Heavy-chain and light-chain replacements against a Malassezia ribosomal protein/NADH dehydrogenase domain-containing protein

Target, ribosomal protein/NADH dehydrogenase domain-containing protein from Malassezia: MPSARELATVLEFLQTGAASRRLPGVKSLQFRVPKKFSDRRDWTLMRRELPRLVYANPALQVDVEHPNDEPPSMQVQFSNMPARTIVFGEKNASDIVRELMTMAQFTEKPASS

Starting antibody, heavy-chain then light-chain variable domain, each numbered sequentially: VH: EVQLVESGGGLVQPGGSLRLSCAASGFTFTDYYIHWVRQAPGKGLEWVGLIKPKDGGTIYDPKFQDRATISADNSKNTAYLQMNSLRAEDTAVYYCARTDDEPSAYWGQGTLVTVSS VL: DIQMTQSPSSLSASVGDRVTITCRASRDVYYDVNWYQQKPGKAPKVLIYYADYLAEGVPSRFSGSGSGTDYTLTISSLQPEDFATYYCLQAFYYPWTFGQGTKVEIK

Co-folded model of the target and the binder:
Amino acid sequence: MPSARELATVLEFLQTGAASRRLPGVKSLQFRVPKKFSDRRDWTLMRRELPRLVYANPALQVDVEHPNDEPPSMQVQFSNMPARTIVFGEKNASDIVRELMTMAQFTEKPASS
Amino acid sequence: EVQLVESGGGLVQPGGSLRLSCAASGFTFTDYYIHWVRQAPGKGLEWVGLIKPKDGGTIYDPKFQDRATISADNSKNTAYLQMNSLRAEDTAVYYCARTDDEPSAYWGQGTLVTVSS
Amino acid sequence: DIQMTQSPSSLSASVGDRVTITCRASRDVYYDVNWYQQKPGKAPKVLIYYADYLAEGVPSRFSGSGSGTDYTLTISSLQPEDFATYYCLQAFYYPWTFGQGTKVEIK
């Protein structure tokens, strides 16, 4: 796997958003997002970006919970590395997807030459 | 204020082709998804596919993927549905609808496509 | 593809009746269910989105509920303008899929 091609793919994604939406090495996502979507970021992420991620990754497992009193977050389970949590904080939906895609690209490391 | 107007329907022979238009106004066209939904006479609603005009990305119901093309001309705020190899069962009213984070609150009035010899 | 099994296919009811319509998804759709009302010759109108959010301008007698695979639209006190056909839609998986519809008629 050429690392130059992988870098070009990541750069294209960062410039165009989640166009490819491939998540290599990601086994599951668990969303913990308030039920009342008072933040447009949460609406965009849950109603718009998540269905497209699921579409691009047919084997991806998803769980969605709506707790009341915690910061919104997404836990990412990988096939080959420890789980990671993205706390949404001040990030917009594109930033969250980009961070997830970046983590996924690093799980698909170039083959040792 | 928000309007979607479909056009391009009419009578088409089996095996023919047709391009439907969805002219949008009253909103920033590139900020939303445009969906095509159809309804055969006396039947239920059937989703055909979508486009995100900002990046041109499309998703189709697999039933249509080999003979449907959804596109957009952002300079005209217009989405298109091209259907080829039309059959009698494609006879339907075709709607376009705007969706984003909120559900499809804005639908056009539809355009009728009739496929018969 | 996700199957949305809507029931009943039709019902007769009187003004003032409580009406309940259900949709069952063939797998979990994670609350991403909308409900639409359609009158003859008109485009569908959204009533409920994301299982239980009331769309703007929709009367409060309409409500939605459910989770997982089972979702319900309730009209608490049926009004004359509510005689229409109702559809559910799952919007989590592509392709989007509608229920077959429920025609609500005057008894």

Every structure and every binding outcome described here is computed by a model; none has been measured in an experiment.

1. The first mutant changes heavy-chain Asp101 to Thr and light-chain Ala91 to Gln. Asp101, in the third heavy-chain binding loop (CDR-H3), forms a salt bridge with target Arg40, hydrogen-bonds to Thr44 and its backbone, and touches Trp43. Ala91, in CDR-L3, only grazes Arg47 and Pro51. The pair is predicted to impair binding severely, so the starting design remains the incumbent. The model finds no reliable placement for the mutant, so its new contacts cannot be described. A likely factor is that threonine has no charge to offer Arg40.

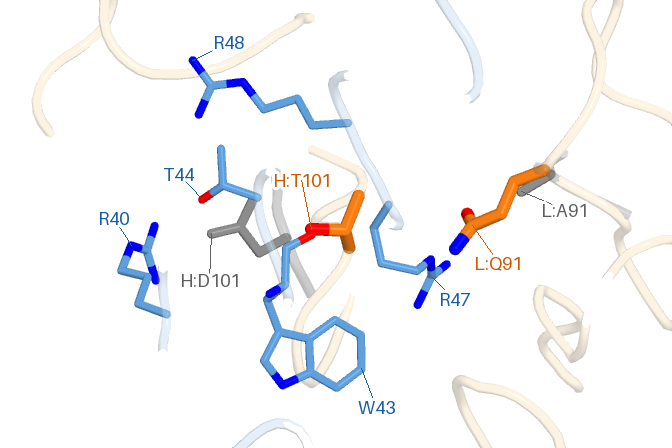
Heavy-chain Asp101 to Thr and light-chain Ala91 to Gln, laid onto the earlier pose near target Arg40, Trp43, Thr44, Arg47 and Arg48; the old side chains are gray, the new ones orange and the target's residues blue. Dashes in these pictures mark polar contacts in a single prediction; the description keeps to bonds found in a majority of the models.

2. Next come heavy-chain Asp100 to Val and light-chain Asp32 to Glu. In the incumbent, Asp100 (CDR-H3) pairs with target Arg48, and Asp32 (CDR-L1) forms a salt bridge with Arg47. This mutant ranks far lower, and neither replacement is kept. Again the model gives no dependable pose. Valine cannot replace the negative charge facing Arg48, which probably hurts; whether the longer glutamate also does harm cannot be separated out.

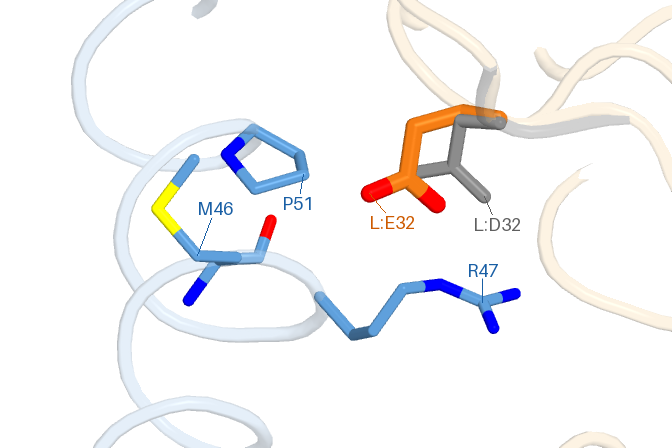
Light-chain Asp32 to Glu, laid onto the earlier pose near target Met46, Arg47 and Pro51.

3. Two light-chain tyrosines change together: Tyr30 to Phe and Tyr94 to Arg. Tyr30 (CDR-L1) hydrogen-bonds to the backbone of target Val62 and rests against Val64, while Tyr94 (CDR-L3) lies against Pro51, Arg52 and Tyr55. Predicted binding is much weaker, and the incumbent stands. With no trustworthy pose, the inference rests on charge: an arginine at position 94 would probably sit near target Arg52, where like charges repel.

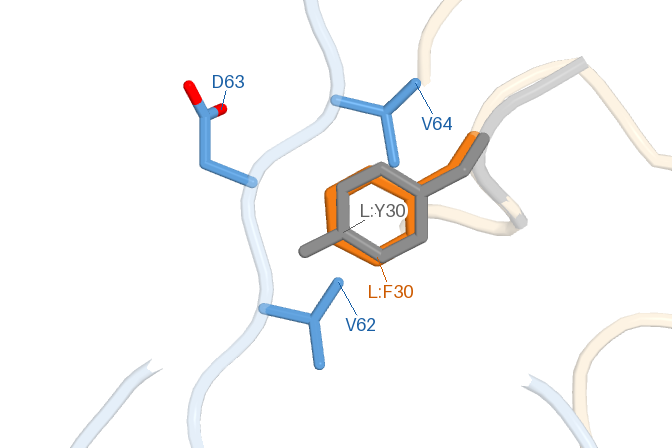
Light-chain Tyr30 to Phe, laid onto the earlier pose near target Val62, Asp63 and Val64.

4. Here light-chain Tyr30 alone becomes Val. The tyrosine being replaced makes the hydrogen bond to the Val62 backbone and the contact with Val64 described above. The replacement is predicted to be beneficial, and Val30 is carried forward in a new incumbent. Valine keeps the contact with Val64 but makes no hydrogen bond. The listed contacts therefore show only a loss and do not explain the gain.

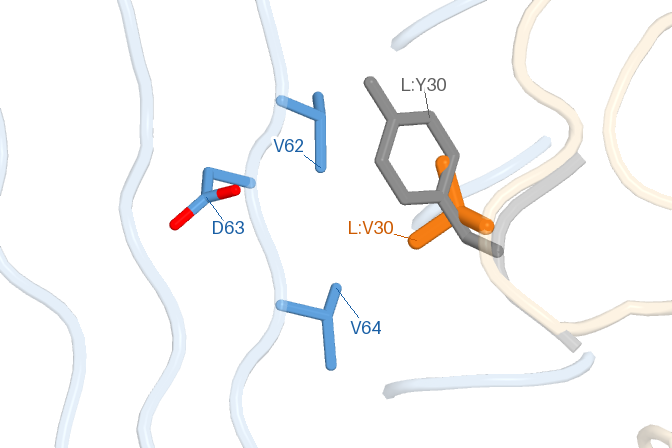
Light-chain Tyr30 to Val beside target Val62, Asp63 and Val64.

5. Heavy-chain Tyr33 to Glu is the only replacement in this mutant. Tyr33, in CDR-H1, lies against target Arg52 and hydrogen-bonds to it. The mutant ranks lower than the incumbent, which keeps its tyrosine. Glu33 does form a salt bridge with Arg52, so the new contact alone gives no reason for the drop. One possibility is that the charge pair does not repay the loss of the larger aromatic side chain.

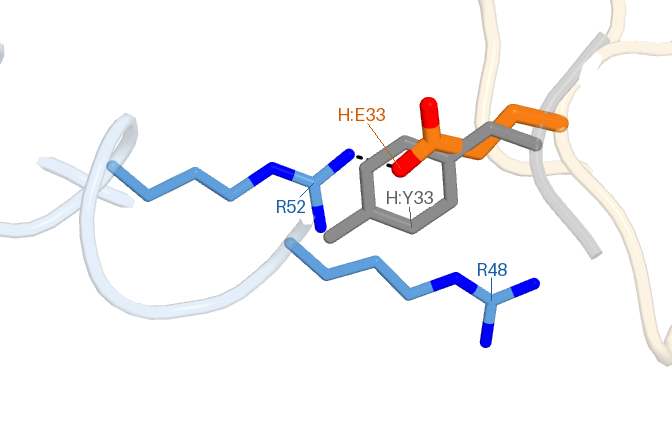
Heavy-chain Tyr33 to Glu beside target Arg48 and Arg52.

6. The same Tyr33 to Glu now appears with a second heavy-chain replacement, Lys52 to Glu. Lys52, in CDR-H2, is a positive side chain close to two others, target Arg21 and Arg52. Together the two are predicted to improve binding, and both enter the incumbent. Glu33 now pairs with Arg48 and Arg52, Glu52 pairs with Arg52, and heavy-chain Ile59 also reaches Arg52. Since Glu33 alone ranks lower, Lys52 to Glu makes the difference in its presence, probably by turning repulsion into attraction.

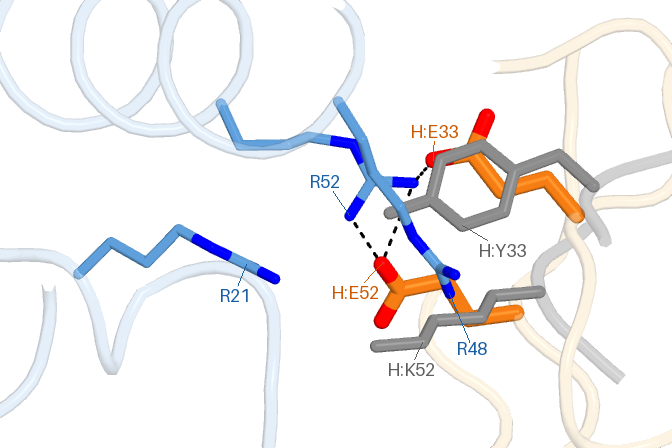
Heavy-chain Tyr33 to Glu and Lys52 to Glu beside target Arg21, Arg48 and Arg52.

7. This mutant combines heavy-chain Ile59 to Tyr with light-chain Tyr50 to Glu. Ile59 (CDR-H2) touches target Arg52 and Tyr55. Tyr50 (CDR-L2) lies among Phe37, Trp43, Arg47 and His66, with a hydrogen bond to His66. Both replacements are dropped, because the pair is predicted to be strongly deleterious. Tyr59 keeps its neighbors and adds a hydrogen bond to Arg21, but Glu50 retains only a hydrogen bond to Trp43, and the pose shifts. Losing the broad aromatic surface at position 50 is a plausible cause, though the pair is not separated.

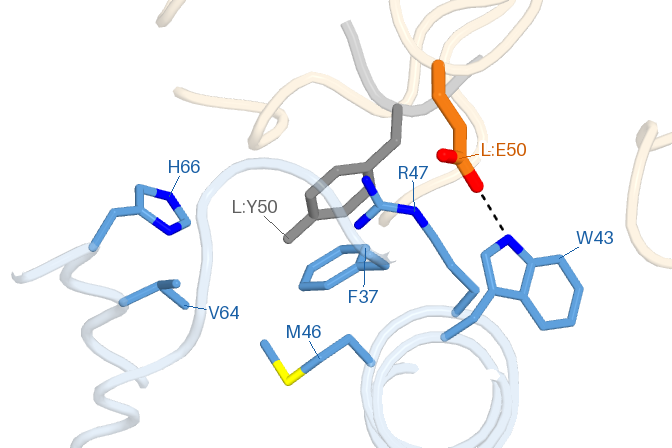
Light-chain Tyr50 to Glu beside target Phe37, Trp43, Met46, Arg47, Val64 and His66.

8. Light-chain Tyr53 to Ile and Tyr94 to Gly are made together. Tyr53 (CDR-L2) hydrogen-bonds to the backbone of target Lys35 and Phe37 and rests against Lys35, Phe37 and Trp43; Tyr94 touches Pro51, Arg52 and Tyr55 and hydrogen-bonds to Arg52. Predicted binding is far weaker, leaving the incumbent unchanged. Ile53 makes no lasting contact, and Gly94 only skims Tyr55. A new salt bridge from heavy-chain Glu52 to Arg48 does not make up for this. The shared loss of large, polar aromatic side chains is the likely reason.

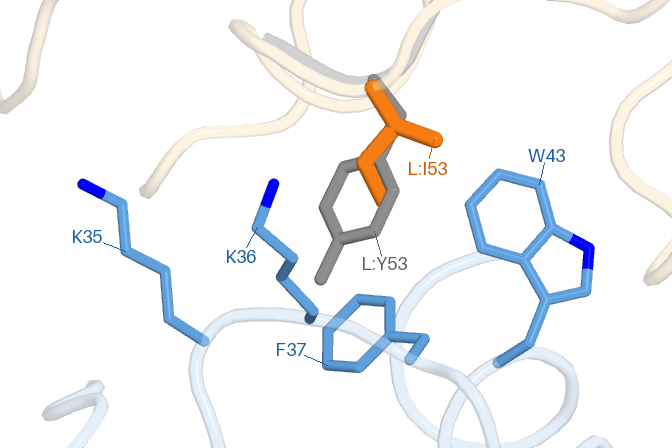
Light-chain Tyr53 to Ile beside target Lys35, Lys36, Phe37 and Trp43.

9. Heavy-chain Leu50 becomes Val, and light-chain Val30 returns to the starting Tyr. Leu50 (CDR-H2) makes only marginal contact with target Arg52, while Val30 rests on Val64. The mutant ranks higher, so both replacements are carried forward. Val50 is as marginal as the leucine was. Tyr30 regains its hydrogen bond to the Val62 backbone and touches Val62 and Val64. Yet valine at position 30 was favored earlier, with a different heavy chain, so the credit cannot be assigned to either replacement.

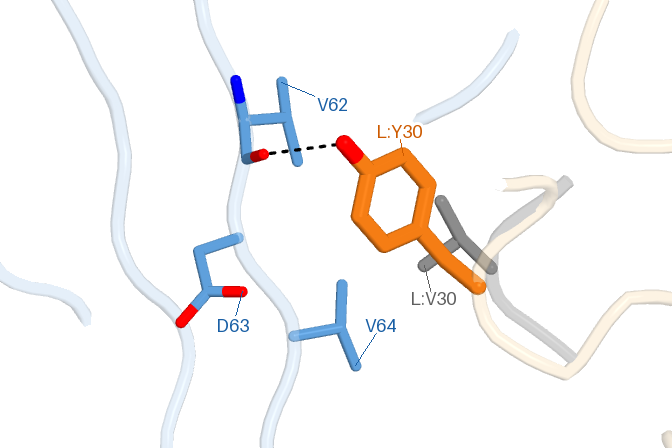
Light-chain Val30 to Tyr beside target Val62, Asp63 and Val64.

10. Light-chain Tyr31 to Gly stands alone. Tyr31, in CDR-L1, touches target Val64 and His66. The change is predicted to impair binding, and the tyrosine stays. Gly31 has no steady contact with the target, and neighboring Tyr50 also loses its hold on His66, although light-chain Asp52 gains a salt bridge with Lys36. The simplest inference is that glycine has no side chain to fill the tyrosine's place.

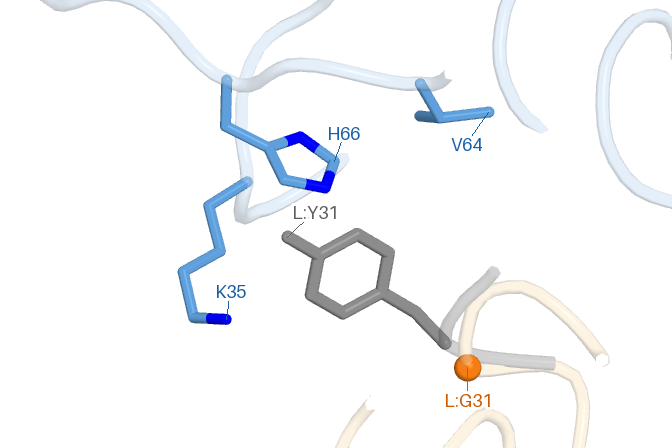
Light-chain Tyr31 to Gly beside target Lys35, Val64 and His66.

11. Two acidic residues are replaced: heavy-chain Glu52 to Asn and light-chain Asp32 to Ser. Glu52 forms salt bridges with target Arg21 and Arg52, and Asp32 with Arg47. This mutant ranks lower, so both acids are retained. Asn52 barely reaches Arg52, and Ser32 holds nothing steadily. Both new side chains are neutral, and the lost attraction to the arginines probably accounts for the result, in shares that cannot be divided.

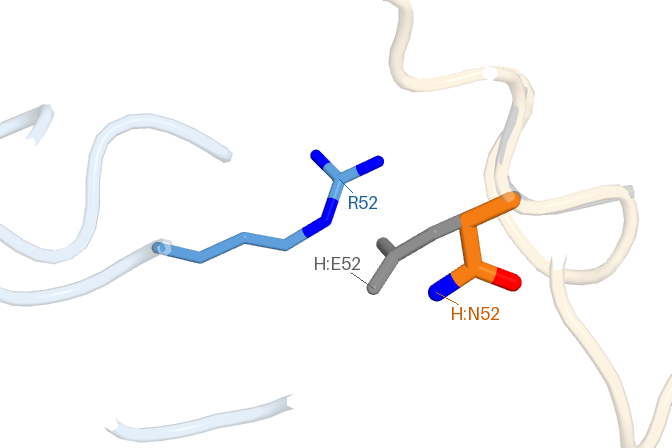
Heavy-chain Glu52 to Asn beside target Arg52, with the old binder laid onto the new pose.

12. Heavy-chain Glu33 goes back to Tyr while light-chain Asp52 becomes Trp. Glu33 pairs with target Arg52 and touches Arg48; Asp52 (CDR-L2) forms a salt bridge with Lys35. The combination is predicted to be highly deleterious, and the incumbent holds. In a different pose, Tyr33 hydrogen-bonds to Arg48, while Trp52 hydrogen-bonds to the Lys35 backbone and touches Lys35, Phe37, Val64 and His66. More aromatic contact seemingly does not offset two lost negative charges against a basic surface.

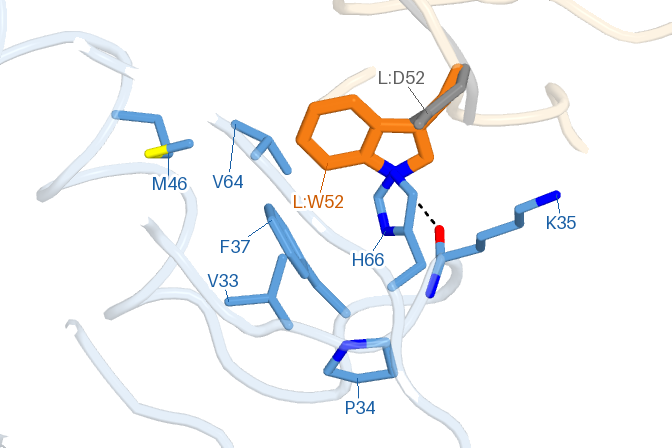
Light-chain Asp52 to Trp beside target Val33, Pro34, Lys35, Phe37, Met46, Val64 and His66, with the old binder laid onto the new pose.

13. Light-chain Asn34 to Ile and Ala51 to Gly come next. Asn34 (CDR-L1) hydrogen-bonds to target Arg47; Ala51 (CDR-L2) has no steady contact. The pair is predicted to be neutral, and the incumbent is left as it is. Ile34 scarcely meets Arg47 and Gly51 adds nothing, but the heavy chain gains contacts: the Asp100 backbone hydrogen-bonds to Arg47, Asp101 touches Arg48 and Glu102 touches Arg40. These may balance the lost hydrogen bond.

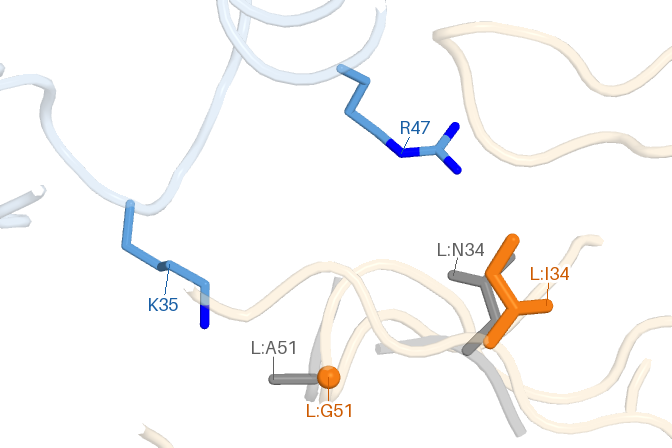
Light-chain Asn34 to Ile and Ala51 to Gly beside target Lys35 and Arg47.

14. A single light-chain replacement, Tyr93 to Ile, follows. Tyr93, in CDR-L3, rests against target Val54. Predicted binding is much weaker, and Tyr93 remains. Ile93 still touches Val54, but Phe92 beside it no longer does, and Tyr50 loses its hydrogen bond to His66. Isoleucine is smaller and not aromatic, which may leave this part of the interface less well supported.

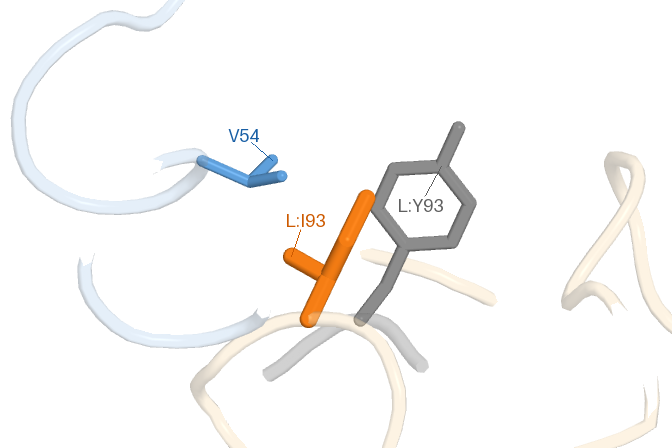
Light-chain Tyr93 to Ile beside target Val54.

15. Heavy-chain Ile59 to Leu is paired with light-chain Tyr50 to Gly. Ile59 touches target Tyr55; Tyr50 contacts Lys35, Phe37, Trp43, Arg47 and His66, and hydrogen-bonds to His66. The mutant ranks far lower and is set aside. Leu59 still meets Tyr55, whereas Gly50 only brushes Trp43 and Arg47, and light-chain Asp52 loses its salt bridge with Lys35. The missing aromatic side chain at position 50 is the likelier cause, though not an isolated one.

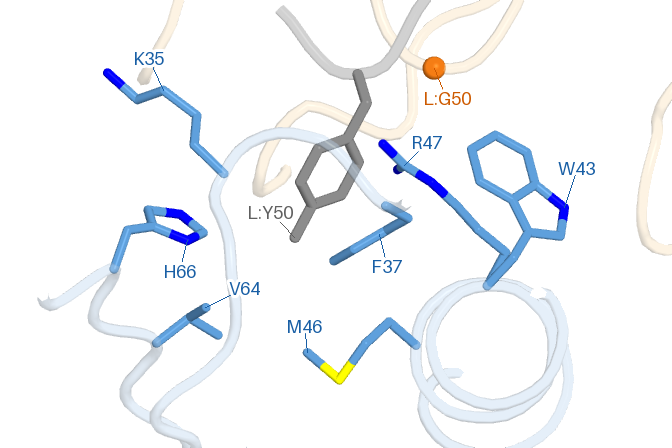
Light-chain Tyr50 to Gly beside target Lys35, Phe37, Trp43, Met46, Arg47, Val64 and His66.

16. Light-chain Asn34 now changes alone, to Arg. The asparagine hydrogen-bonds to target Arg47. The replacement is predicted to be deleterious, and Asn34 stays in the incumbent. Arg34 sits close to Arg47, and the likely problem is repulsion between two positive charges. A new salt bridge between heavy-chain Asp100 and Arg48 does not rescue the mutant.

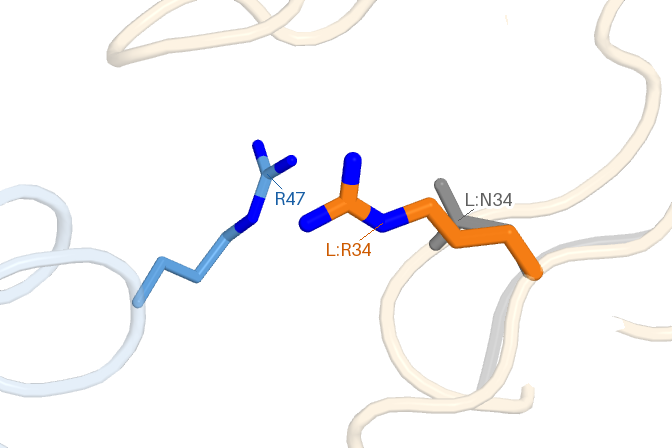
Light-chain Asn34 to Arg beside target Arg47.

17. The last mutant joins light-chain Tyr30 to Trp with Tyr93 to Leu. Tyr30 hydrogen-bonds to the Val62 backbone and touches target Val62 and Val64; Tyr93 touches Val54. Binding is predicted to be greatly impaired, so neither is adopted. Trp30 keeps the hydrogen bond and adds contact with Asp63, and Leu93 still meets Val54, so the contacts do not explain the drop. Leucine, like the isoleucine tried before it, lacks the aromatic ring, which may matter.

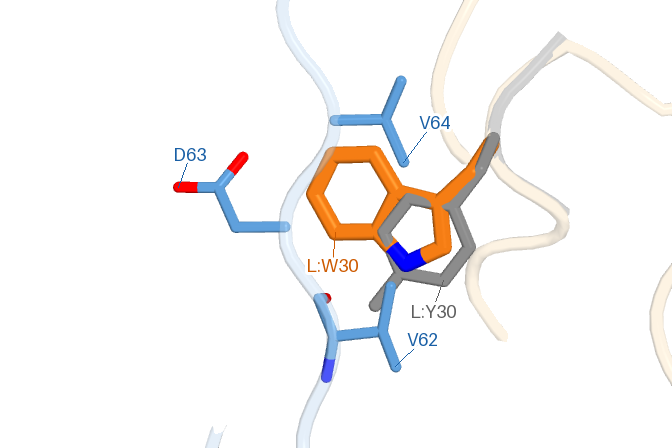
Light-chain Tyr30 to Trp beside target Val62, Asp63 and Val64.

The overall best is therefore the mutant from paragraph 9. It differs from the start only in the heavy chain, by Tyr33 to Glu, Leu50 to Val and Lys52 to Glu, and its predicted binding is far stronger than the start's.

Final antibody, heavy-chain then light-chain variable domain: VH: EVQLVESGGGLVQPGGSLRLSCAASGFTFTDYEIHWVRQAPGKGLEWVGVIEPKDGGTIYDPKFQDRATISADNSKNTAYLQMNSLRAEDTAVYYCARTDDEPSAYWGQGTLVTVSS VL: DIQMTQSPSSLSASVGDRVTITCRASRDVYYDVNWYQQKPGKAPKVLIYYADYLAEGVPSRFSGSGSGTDYTLTISSLQPEDFATYYCLQAFYYPWTFGQGTKVEIK

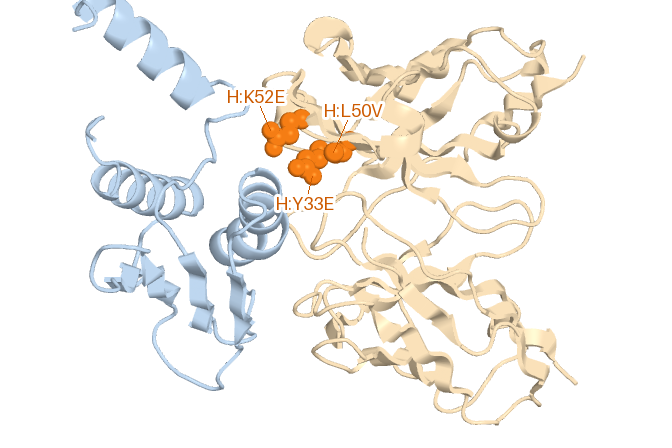
The whole final complex, with the target in pale blue, the binder in pale orange and the side chains that differ from the start as orange spheres.

What this target wants from a binder, as far as the predictions go, is negative charge facing its arginines and lysines, and tyrosines around them. In the heavy chain, the predictions favor glutamate at 33 and 52 as a pair, near Arg21, Arg48 and Arg52; Glu33 beside Lys52 is not favored. Aspartates at heavy-chain 100 and 101 and light-chain 32 and 52 also face basic residues, but their replacements were only tried in pairs, so their separate worth is unsettled.

In the light chain, tyrosine is favored at 31 and 93, where single replacements isolate its value. It also appears important at 50, 53 and 94, though only paired changes support this. Position 30 is less clear, since either tyrosine or valine can be favored depending on the rest of the design. Position 34 seems to tolerate an uncharged side chain but not arginine.

The main things to avoid are positive charge near the target's arginines and small side chains where a tyrosine spans several target residues. New contacts alone are a poor guide: several mutants gain them and still rank lower.